Scientist: What is the starting design, and how does it sit? It is a nanobody against an FkbM methyltransferase domain-containing protein from Bdelloidea, and both chains are numbered sequentially.

Target: MPQDYTLICLNSGSDQNTSWFTEVQHIFVKTITLNELVPILHARGVRGAIIKMDIEGSESFALESGSQIFDLFDIPVVQMEWLKVRSFPDRVKFLIDFFTKRNYVPKTFQCQPLDIKNIQVWPNDLCWTEGNISCC

Starting nanobody: EVQLVESGGGLVQPGGSLRLSCTTSTSIIIFRYMGWYRQAPGKQRELVASINRHGLANYADSMKGRFTISRDNARNTVFLEMNNLTTEDTAVYYCNAETLISISSSENYWGQGTQVTVSS

Folding the sequences together gives this model.
Amino acid sequence: MPQDYTLICLNSGSDQNTSWFTEVQHIFVKTITLNELVPILHARGVRGAIIKMDIEGSESFALESGSQIFDLFDIPVVQMEWLKVRSFPDRVKFLIDFFTKRNYVPKTFQCQPLDIKNIQVWPNDLCWTEGNISCC
Amino acid sequence: EVQLVESGGGLVQPGGSLRLSCTTSTSIIIFRYMGWYRQAPGKQRELVASINRHGLANYADSMKGRFTISRDNARNTVFLEMNNLTTEDTAVYYCNAETLISISSSENYWGQGTQVTVSS
């Protein structure tokens, strides 16, 4: 029971390229902000979640409008595609500030820490881990 | 090493109230969840209530509305307020603290338990 984390997937609609869709554990919701998930998760009795973000560089915008979920729920891991984001310095700065303020540490999917001072060599996919957990 | 010490159990009449306390030897902010479980004789241990670091509580359905979990980070203590008790609430109540090692792996710490007996 202690490991029942809900999976929240933010994916871009590749055909339309204009909005995100969200999968919350067998439920697909069309284009909502992360903050709009809060009442849905609350009504379902969710205590914590893992977030996967693959929205083609728009990750910073989703978090700008979605910080409440991090204030209420236990979010130990955020998985993120870095490939498109790295081309946008303002988005990179926002994401670094967002996660480090919340005590997240960037890691590879092989659980190796990433150096915040050397973001140019970060892999295309990474995760942010909160607290002292060892691996995503 | 992490130690959890429960107090506040005892004998109470049906309809009565008790407040359980669980104090830790470490700061409780290191635990992602703290909570209360109970075990009646011959039964499996069951969740009563849990609370995360942000104060979001979850309750087993049968306890909803009668029990309240809360936390005091400054005192390293988690409380369970139990109201309108019935004989079905008779059990040993255990404090639990949970830290996460990985997404699929956790470490749990348990107290010795405190007996709650509801009897006329």
């Amino acid at each position: 029971m202690p490991q029942d984390y809900t999976l929240i997937c933010l994916n871009s609609g590749s055909d339309q390229n204009t909005s995100w869709f969200t999968e919350v554990q067998h439920i697909f919701v069309k284009t909502i902000t992360l903050n709009e998930l809060v009442p849905i998760l609350h009504a379902r009795g969710v205590r914590g979640a893992i977030i996967k973000m693959d929205i083609e560089g728009s990750e910073s915008f989703a978090l700008e409008s979605g910080s409440q979920i991090f204030d209420l729920f236990d979010i130990p891991v955020v998985q993120m595609e870095w490939l498109k984001v790295r081309s946008f310095p303002d988005r990179v700065k926002f994401l670094i500030d967002f996660f480090t303020k919340r005590n997240y540490v960037p890691k590879t999917f092989q659980c190796q820490p990433l150096d915040i001072k050397n973001i140019q060599v970060w892999p295309n996919d990474l995760c942010w881990t909160e607290g002292n957990i060892s691996c995503c | 090493e992490v130690q959890l010490v429960e107090s506040g159990g005892g004998l109470v009449q049906p309809g009565g109230s008790l407040r359980l306390s669980c104090t830790t030897s470490t700061s409780i902010i290191i635990f992602r969840y703290m909570g209360w479980y109970r075990q009646a004789p011959g039964k499996q241990r069951e969740l009563v209530a849990s609370i995360n670091r942000h104060g979001l509580a979850n309750y087993a359905d049968s306890m909803k509305g009668r029990f309240t979990i809360s936390r005091d980070n400054a005192r390293n203590t988690v409380f369970l307020e139990m109201n309108n008790l019935t004989t079905e609430d008779t059990a040993v109540y255990y404090c639990n603290a949970e830290t996460l090692i990985s997404i699929s792996s956790s470490e749990n710490y348990w107290g010795q338990g405190t007996q709650v007996t509801v009897s006329s």

Colleague: Every structure and outcome here is computed, and none is measured. In CDR1, Arg32 forms salt bridges with target Asp74 and Glu130, while Tyr33 lies against target Arg47 and Asp74. CDR2 covers the target's Phe70 to Phe73 stretch. In CDR3, Leu100 and Ile103 meet largely hydrophobic patches, and Ile101 pairs its backbone with target Ser134. This design is our initial reference.

Scientist: What happens with S102T and I103P in CDR3?

Colleague: The modelled interface deteriorates. Thr102, like the serine, only grazes the target. Pro103 keeps isoleucine's contacts with target Ile50 and Val77 and adds Cys136, but binder Glu98 loses its hydrogen bond to target Gln3. Proline may constrain the loop awkwardly, though the edits cannot be separated.

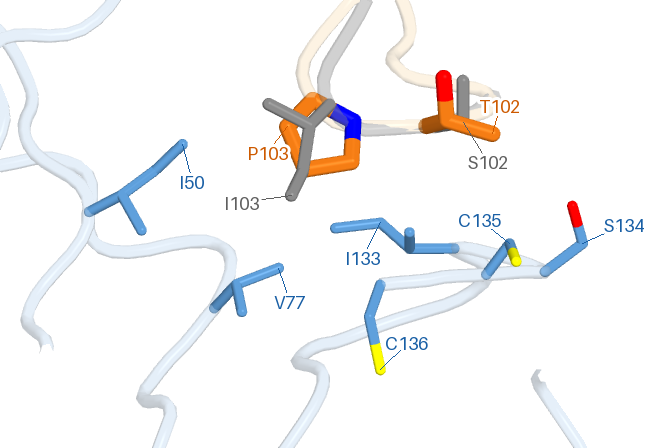
S102T and I103P near target Ile50, Val77 and Ile133 to Cys136, with old side chains gray, new ones orange and target residues blue. Dashes in these pictures mark polar contacts in a single prediction; only those that persist from model to model count as bonds in the text.

Scientist: How about Y33R in CDR1 with L56M in CDR2?

Colleague: That is a poorer predicted binder. Arg33 gains a salt bridge to target Asp4, but gives up tyrosine's hydrogen bonds to Asp74 and the Arg47 backbone, and brings positive charge near Arg47. Binder Arg32 also loses its bridge to target Glu130. Met56 keeps the contact with target Phe73 and adds Leu72.

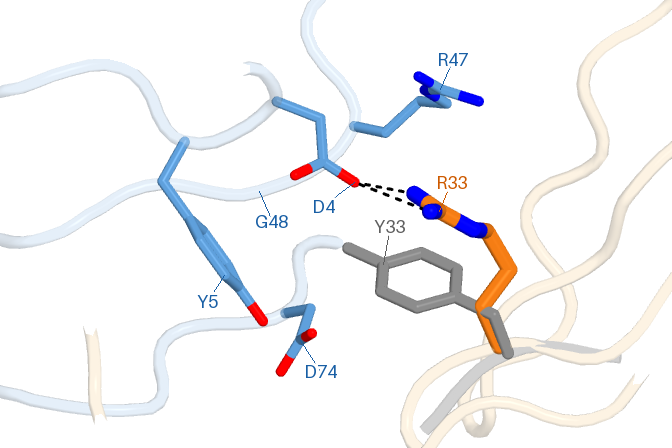
Y33R beside target Asp4, Arg47 and Asp74.

Scientist: And Y33R paired with N108V in CDR3?

Colleague: The calculation disfavors it. Position 108 has no steady target contact either way, while Arg33 again bridges to target Asp4 and sits near Arg47. The shared edit suggests that losing the ring and adding repulsion outweigh the new bridge.

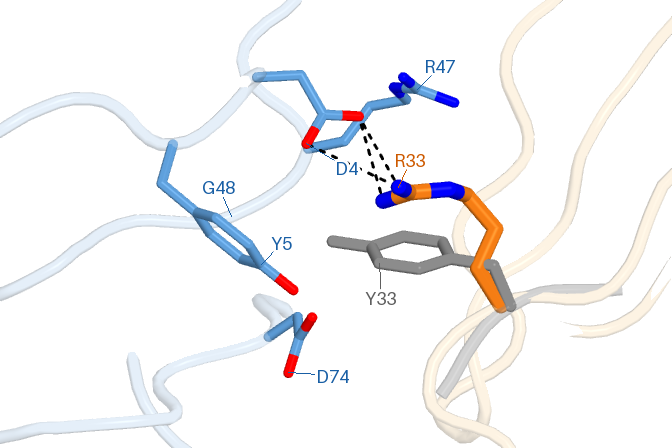
Y33R among target Asp4, Tyr5, Arg47 and Asp74.

Scientist: What do N52K in CDR2 and L100F in CDR3 do?

Colleague: They are predicted to impair binding severely. In the reference, Asn52 hydrogen-bonds to the backbone of target Leu72, and Leu100 nestles among target Tyr5, Pro76 and Ile133. Either larger residue could crowd its site, but the variant cannot be placed reliably, so that is conjecture.

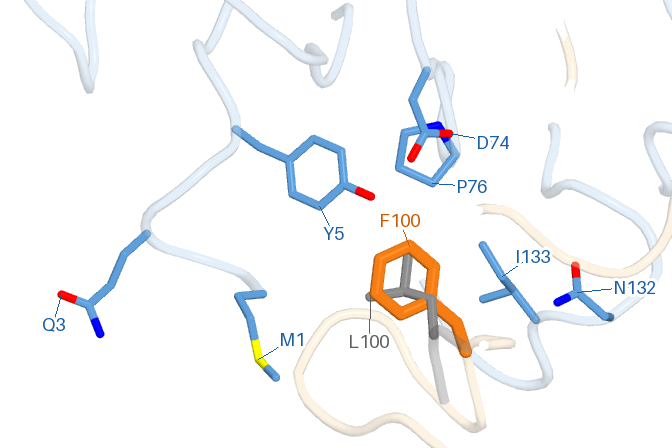
L100F near target Tyr5, Pro76 and Ile133.

Scientist: What about N52Y and L56H, both in CDR2?

Colleague: The modelled interface deteriorates sharply, and no dependable arrangement emerges. Tyrosine may be too large to reproduce asparagine's bond to the target backbone, and histidine is a more polar partner than leucine for target Phe73.

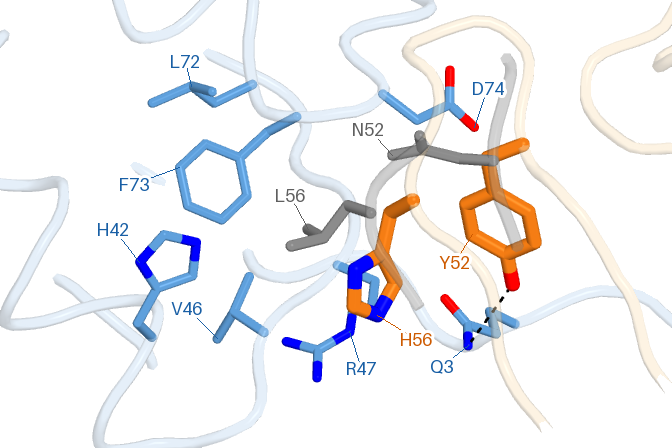
N52Y and L56H near target Arg47, Leu72 and Phe73.

Scientist: Does H54F alone, in CDR2, change anything?

Colleague: It is disfavored by the calculation. Phenylalanine still rests against target Asp71, Leu72 and Phe73, but cannot make histidine's hydrogen bonds to the backbone of Phe70 and Asp71. New contacts elsewhere, including a bridge from binder Arg53 to target Asp74, apparently do not compensate.

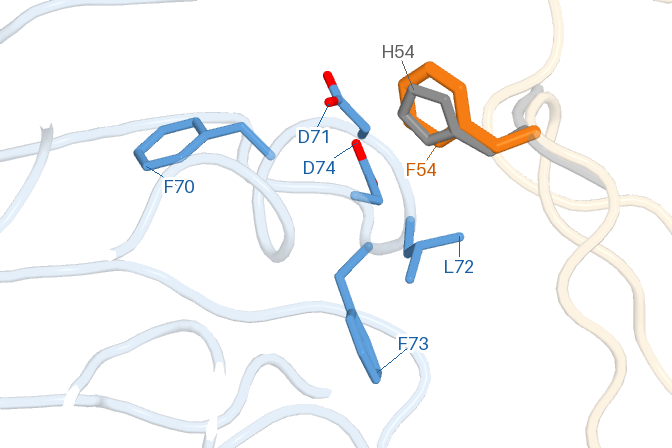
H54F beside target Phe70 to Asp74.

Scientist: How does the step with Y33D and N52G fare?

Colleague: It gives a far poorer predicted binder, whose position on the target is uncertain. Asp33 removes the ring and could put negative charge near target Asp74, while Gly52 has no side chain to bond with target Leu72. Either could be responsible.

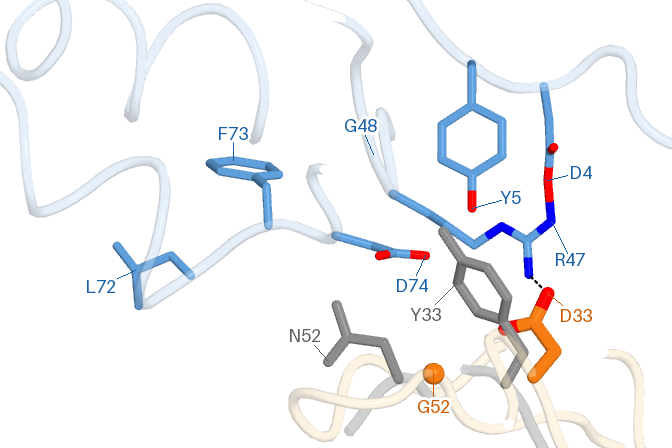
Y33D and N52G near target Arg47, Leu72 and Asp74.

Scientist: And R32K in CDR1 with L56F?

Colleague: The calculation strongly disfavors the pair and finds no trustworthy placement. Lysine keeps the charge but lacks arginine's broad guanidinium group, which may matter for engaging target Asp74 and Glu130 together. Phe56 also adds bulk where leucine met target Phe73, so the cause stays open.

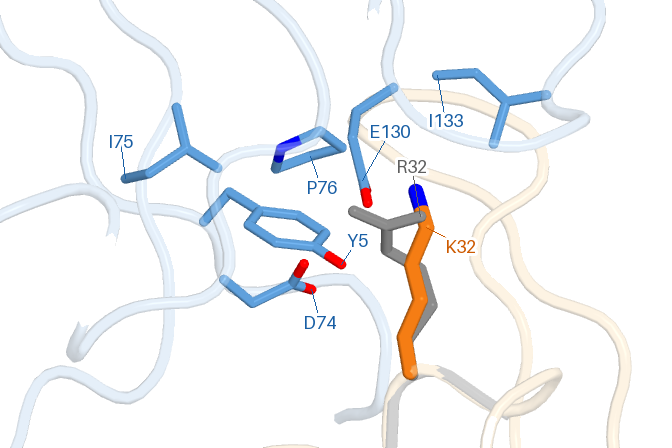
R32K near target Asp74, Pro76 and Glu130, with the variant laid onto the earlier design's pose.

Scientist: What comes of Y33F with N58H in CDR2?

Colleague: The modelled interface improves, and this becomes the reference. Phe33 loses tyrosine's hydrogen bonds but still lies against target Arg47 and Asp74, and now Tyr5, suggesting that the ring matters more than the hydroxyl. His58 keeps asparagine's contact with target Arg47, reaches Gly45 and hydrogen-bonds to the Val46 backbone. Binder Arg53 also gains a bridge to target Asp74. Neither edit can take sole credit.

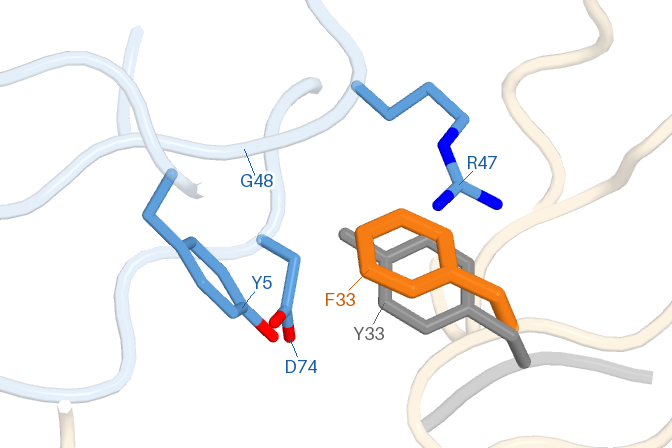
Y33F among target Tyr5, Arg47, Gly48 and Asp74.

Scientist: From there, what about L100D and S106T in CDR3?

Colleague: Predicted binding is greatly impaired. Asp100 hydrogen-bonds to target Tyr5 and still touches Ile133, but loses leucine's packing against Tyr5 and Pro76, and binder Arg53 loses its bridge to target Asp74. Position 106 makes no steady contact before or after, so a charge in a hydrophobic site is the likelier cause.

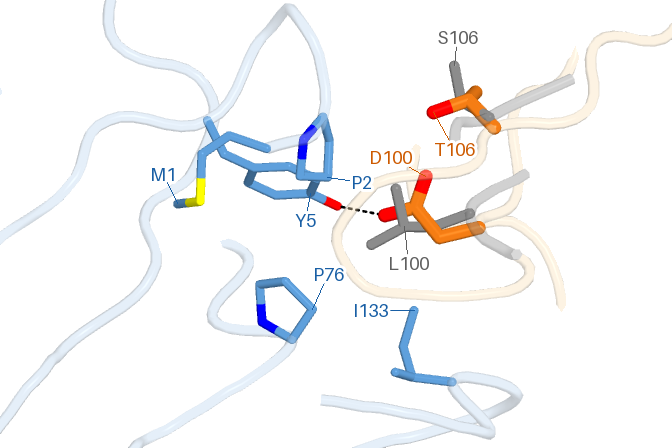
L100D and S106T near target Pro2, Tyr5, Pro76 and Ile133.

Scientist: What does H54F do on this reference?

Colleague: It makes a poorer predicted binder here too. The ring contacts persist, but histidine's backbone hydrogen bonds, now to target Phe70 and Phe73, disappear. The same result on both backgrounds suggests that this site prefers a ring that can hydrogen-bond.

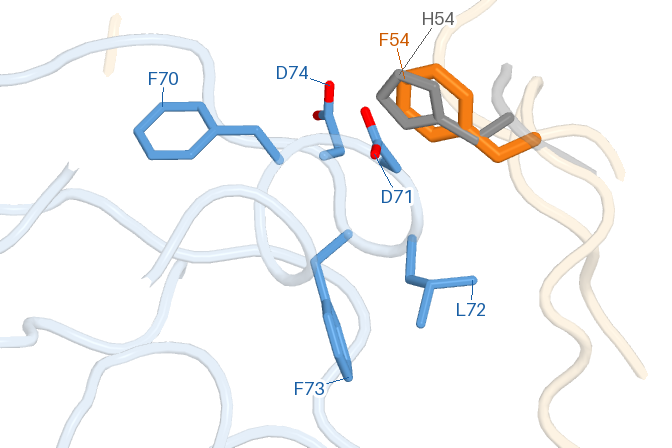
H54F alongside target Phe70, Asp71, Leu72 and Phe73.

Scientist: How do F33L and N52Y fare together?

Colleague: They are heavily disfavored, with no reliable modelled complex. Leu33 removes the flat ring from among target Tyr5, Arg47 and Asp74, and Tyr52 replaces the small amide bonded to the Leu72 backbone. Every replacement of Asn52 so far accompanies a large predicted loss, though always alongside another edit.

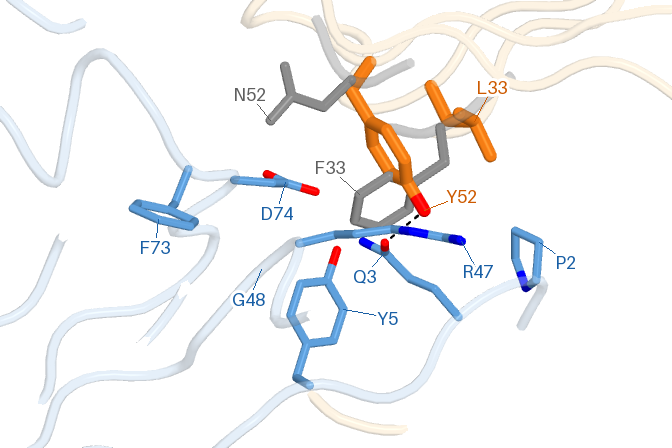
F33L and N52Y near target Tyr5, Arg47, Phe73 and Asp74.

Scientist: And L100I by itself?

Colleague: Predicted binding is essentially unchanged, so the reference keeps leucine. Isoleucine touches the same target residues, Tyr5, Pro76 and Ile133. The site seems to accept either branching pattern in a hydrophobic side chain of this size.

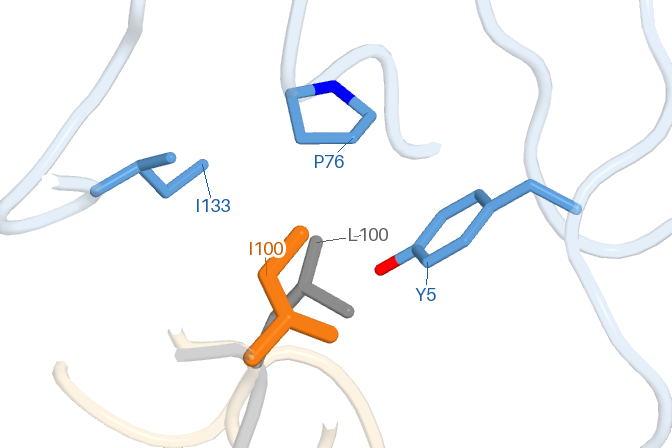
L100I beside target Tyr5, Pro76 and Ile133.

Scientist: What about A57W in CDR2 with E98R in CDR3?

Colleague: The pair is predicted to improve binding, and both edits enter the reference. Ala57 had no steady contact, whereas Trp57 leans on target His42 and hydrogen-bonds to it through its own backbone. Arg98 exchanges glutamate's salt bridge with target Arg47 for one with Asp4. The wider footprint, the new pairing or both may help, despite binder Phe33 losing contact with target Asp74 and binder His54 its bond to target Phe70.

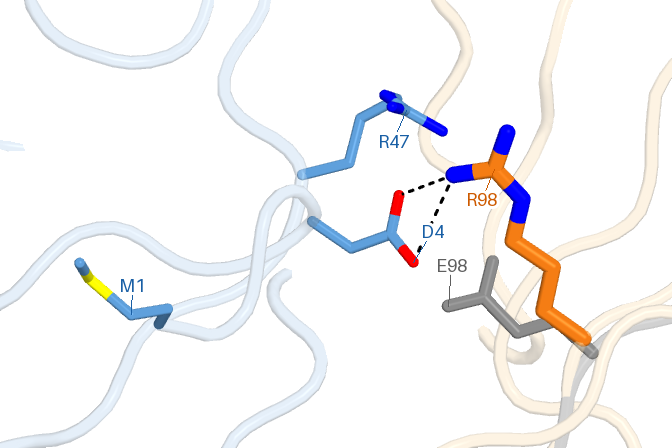
E98R near target Met1, Asp4 and Arg47.

Scientist: What does S50D in CDR2 do?

Colleague: The calculation favors it, making this the reference. Serine's hydrogen bond to target Arg47 becomes a salt bridge, plausibly replacing the one Glu98 used to supply. That seems to outweigh placing a negative charge near target Asp4. Binder Phe33 also regains target Asp74, and binder Ser106 meets target Pro2.

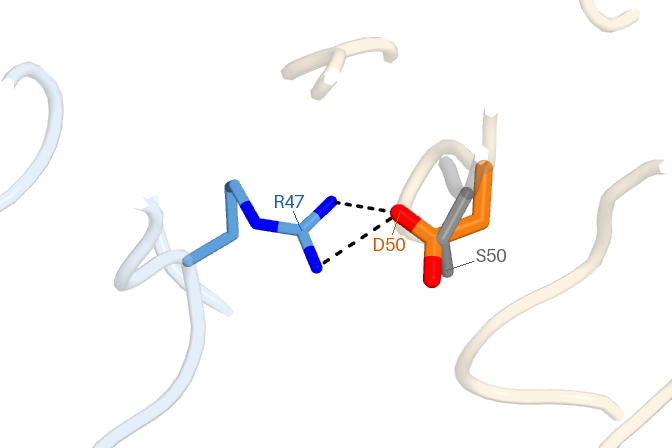
S50D beside target Arg47.

Scientist: And R32K with I101T in CDR3?

Colleague: The modelled interface deteriorates greatly. Thr101 keeps the backbone bonds to target Ser134. Lys32 retains the salt bridges to target Asp74 and Glu130 and gains a hydrogen bond to Asn132, but loses contact with Pro76, Ile133 and the Glu130 backbone. With the earlier R32K step, this suggests that arginine's shape matters beyond its charge, although neither step isolates it.

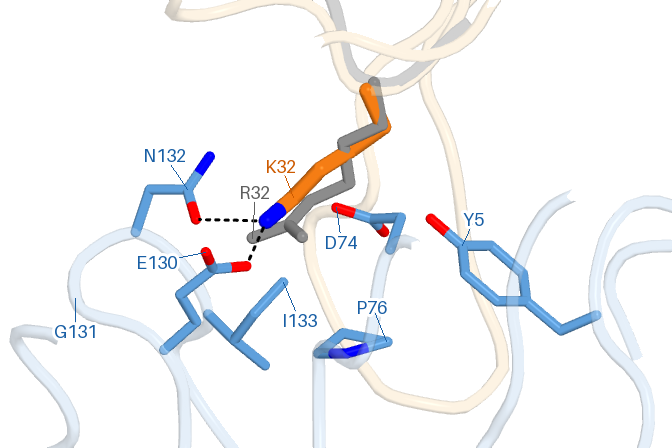
R32K among target Asp74, Pro76, Glu130, Asn132 and Ile133.

Scientist: Which design is best overall?

Colleague: The one carrying Y33F, S50D, A57W, N58H and E98R. It is a far better predicted binder than the start, with a confidently modelled interface.

Final nanobody: EVQLVESGGGLVQPGGSLRLSCTTSTSIIIFRFMGWYRQAPGKQRELVADINRHGLWHYADSMKGRFTISRDNARNTVFLEMNNLTTEDTAVYYCNARTLISISSSENYWGQGTQVTVSS

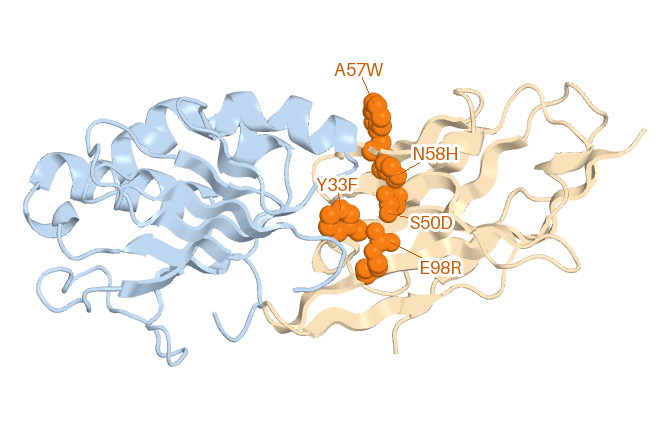
The whole final complex, with the target pale blue, the binder pale orange and side chains that differ from the start as orange spheres.

Scientist: So what does this target want from a binder?

Colleague: The predictions favor charges matched to their partners: binder Arg32 and Arg53 for target Asp74 and Glu130, binder Asp50 for target Arg47, and binder Arg98 for target Asp4. They favor an aromatic ring at binder position 33, a small amide at 52 and a hydrogen-bonding ring at 54. Binder Leu56, Trp57 and His58 cover the target surface around His42, Arg47 and Phe73. In CDR3, the favored pattern is leucine or isoleucine at 100, backbone pairing from 101 to target Ser134, and isoleucine at 103 against target Ile50 and Val77.

The clearest edit to avoid is phenylalanine at binder position 54. On evidence from paired edits, the predictions also argue against charge at 33 or 100, lysine at 32 and replacing Asn52.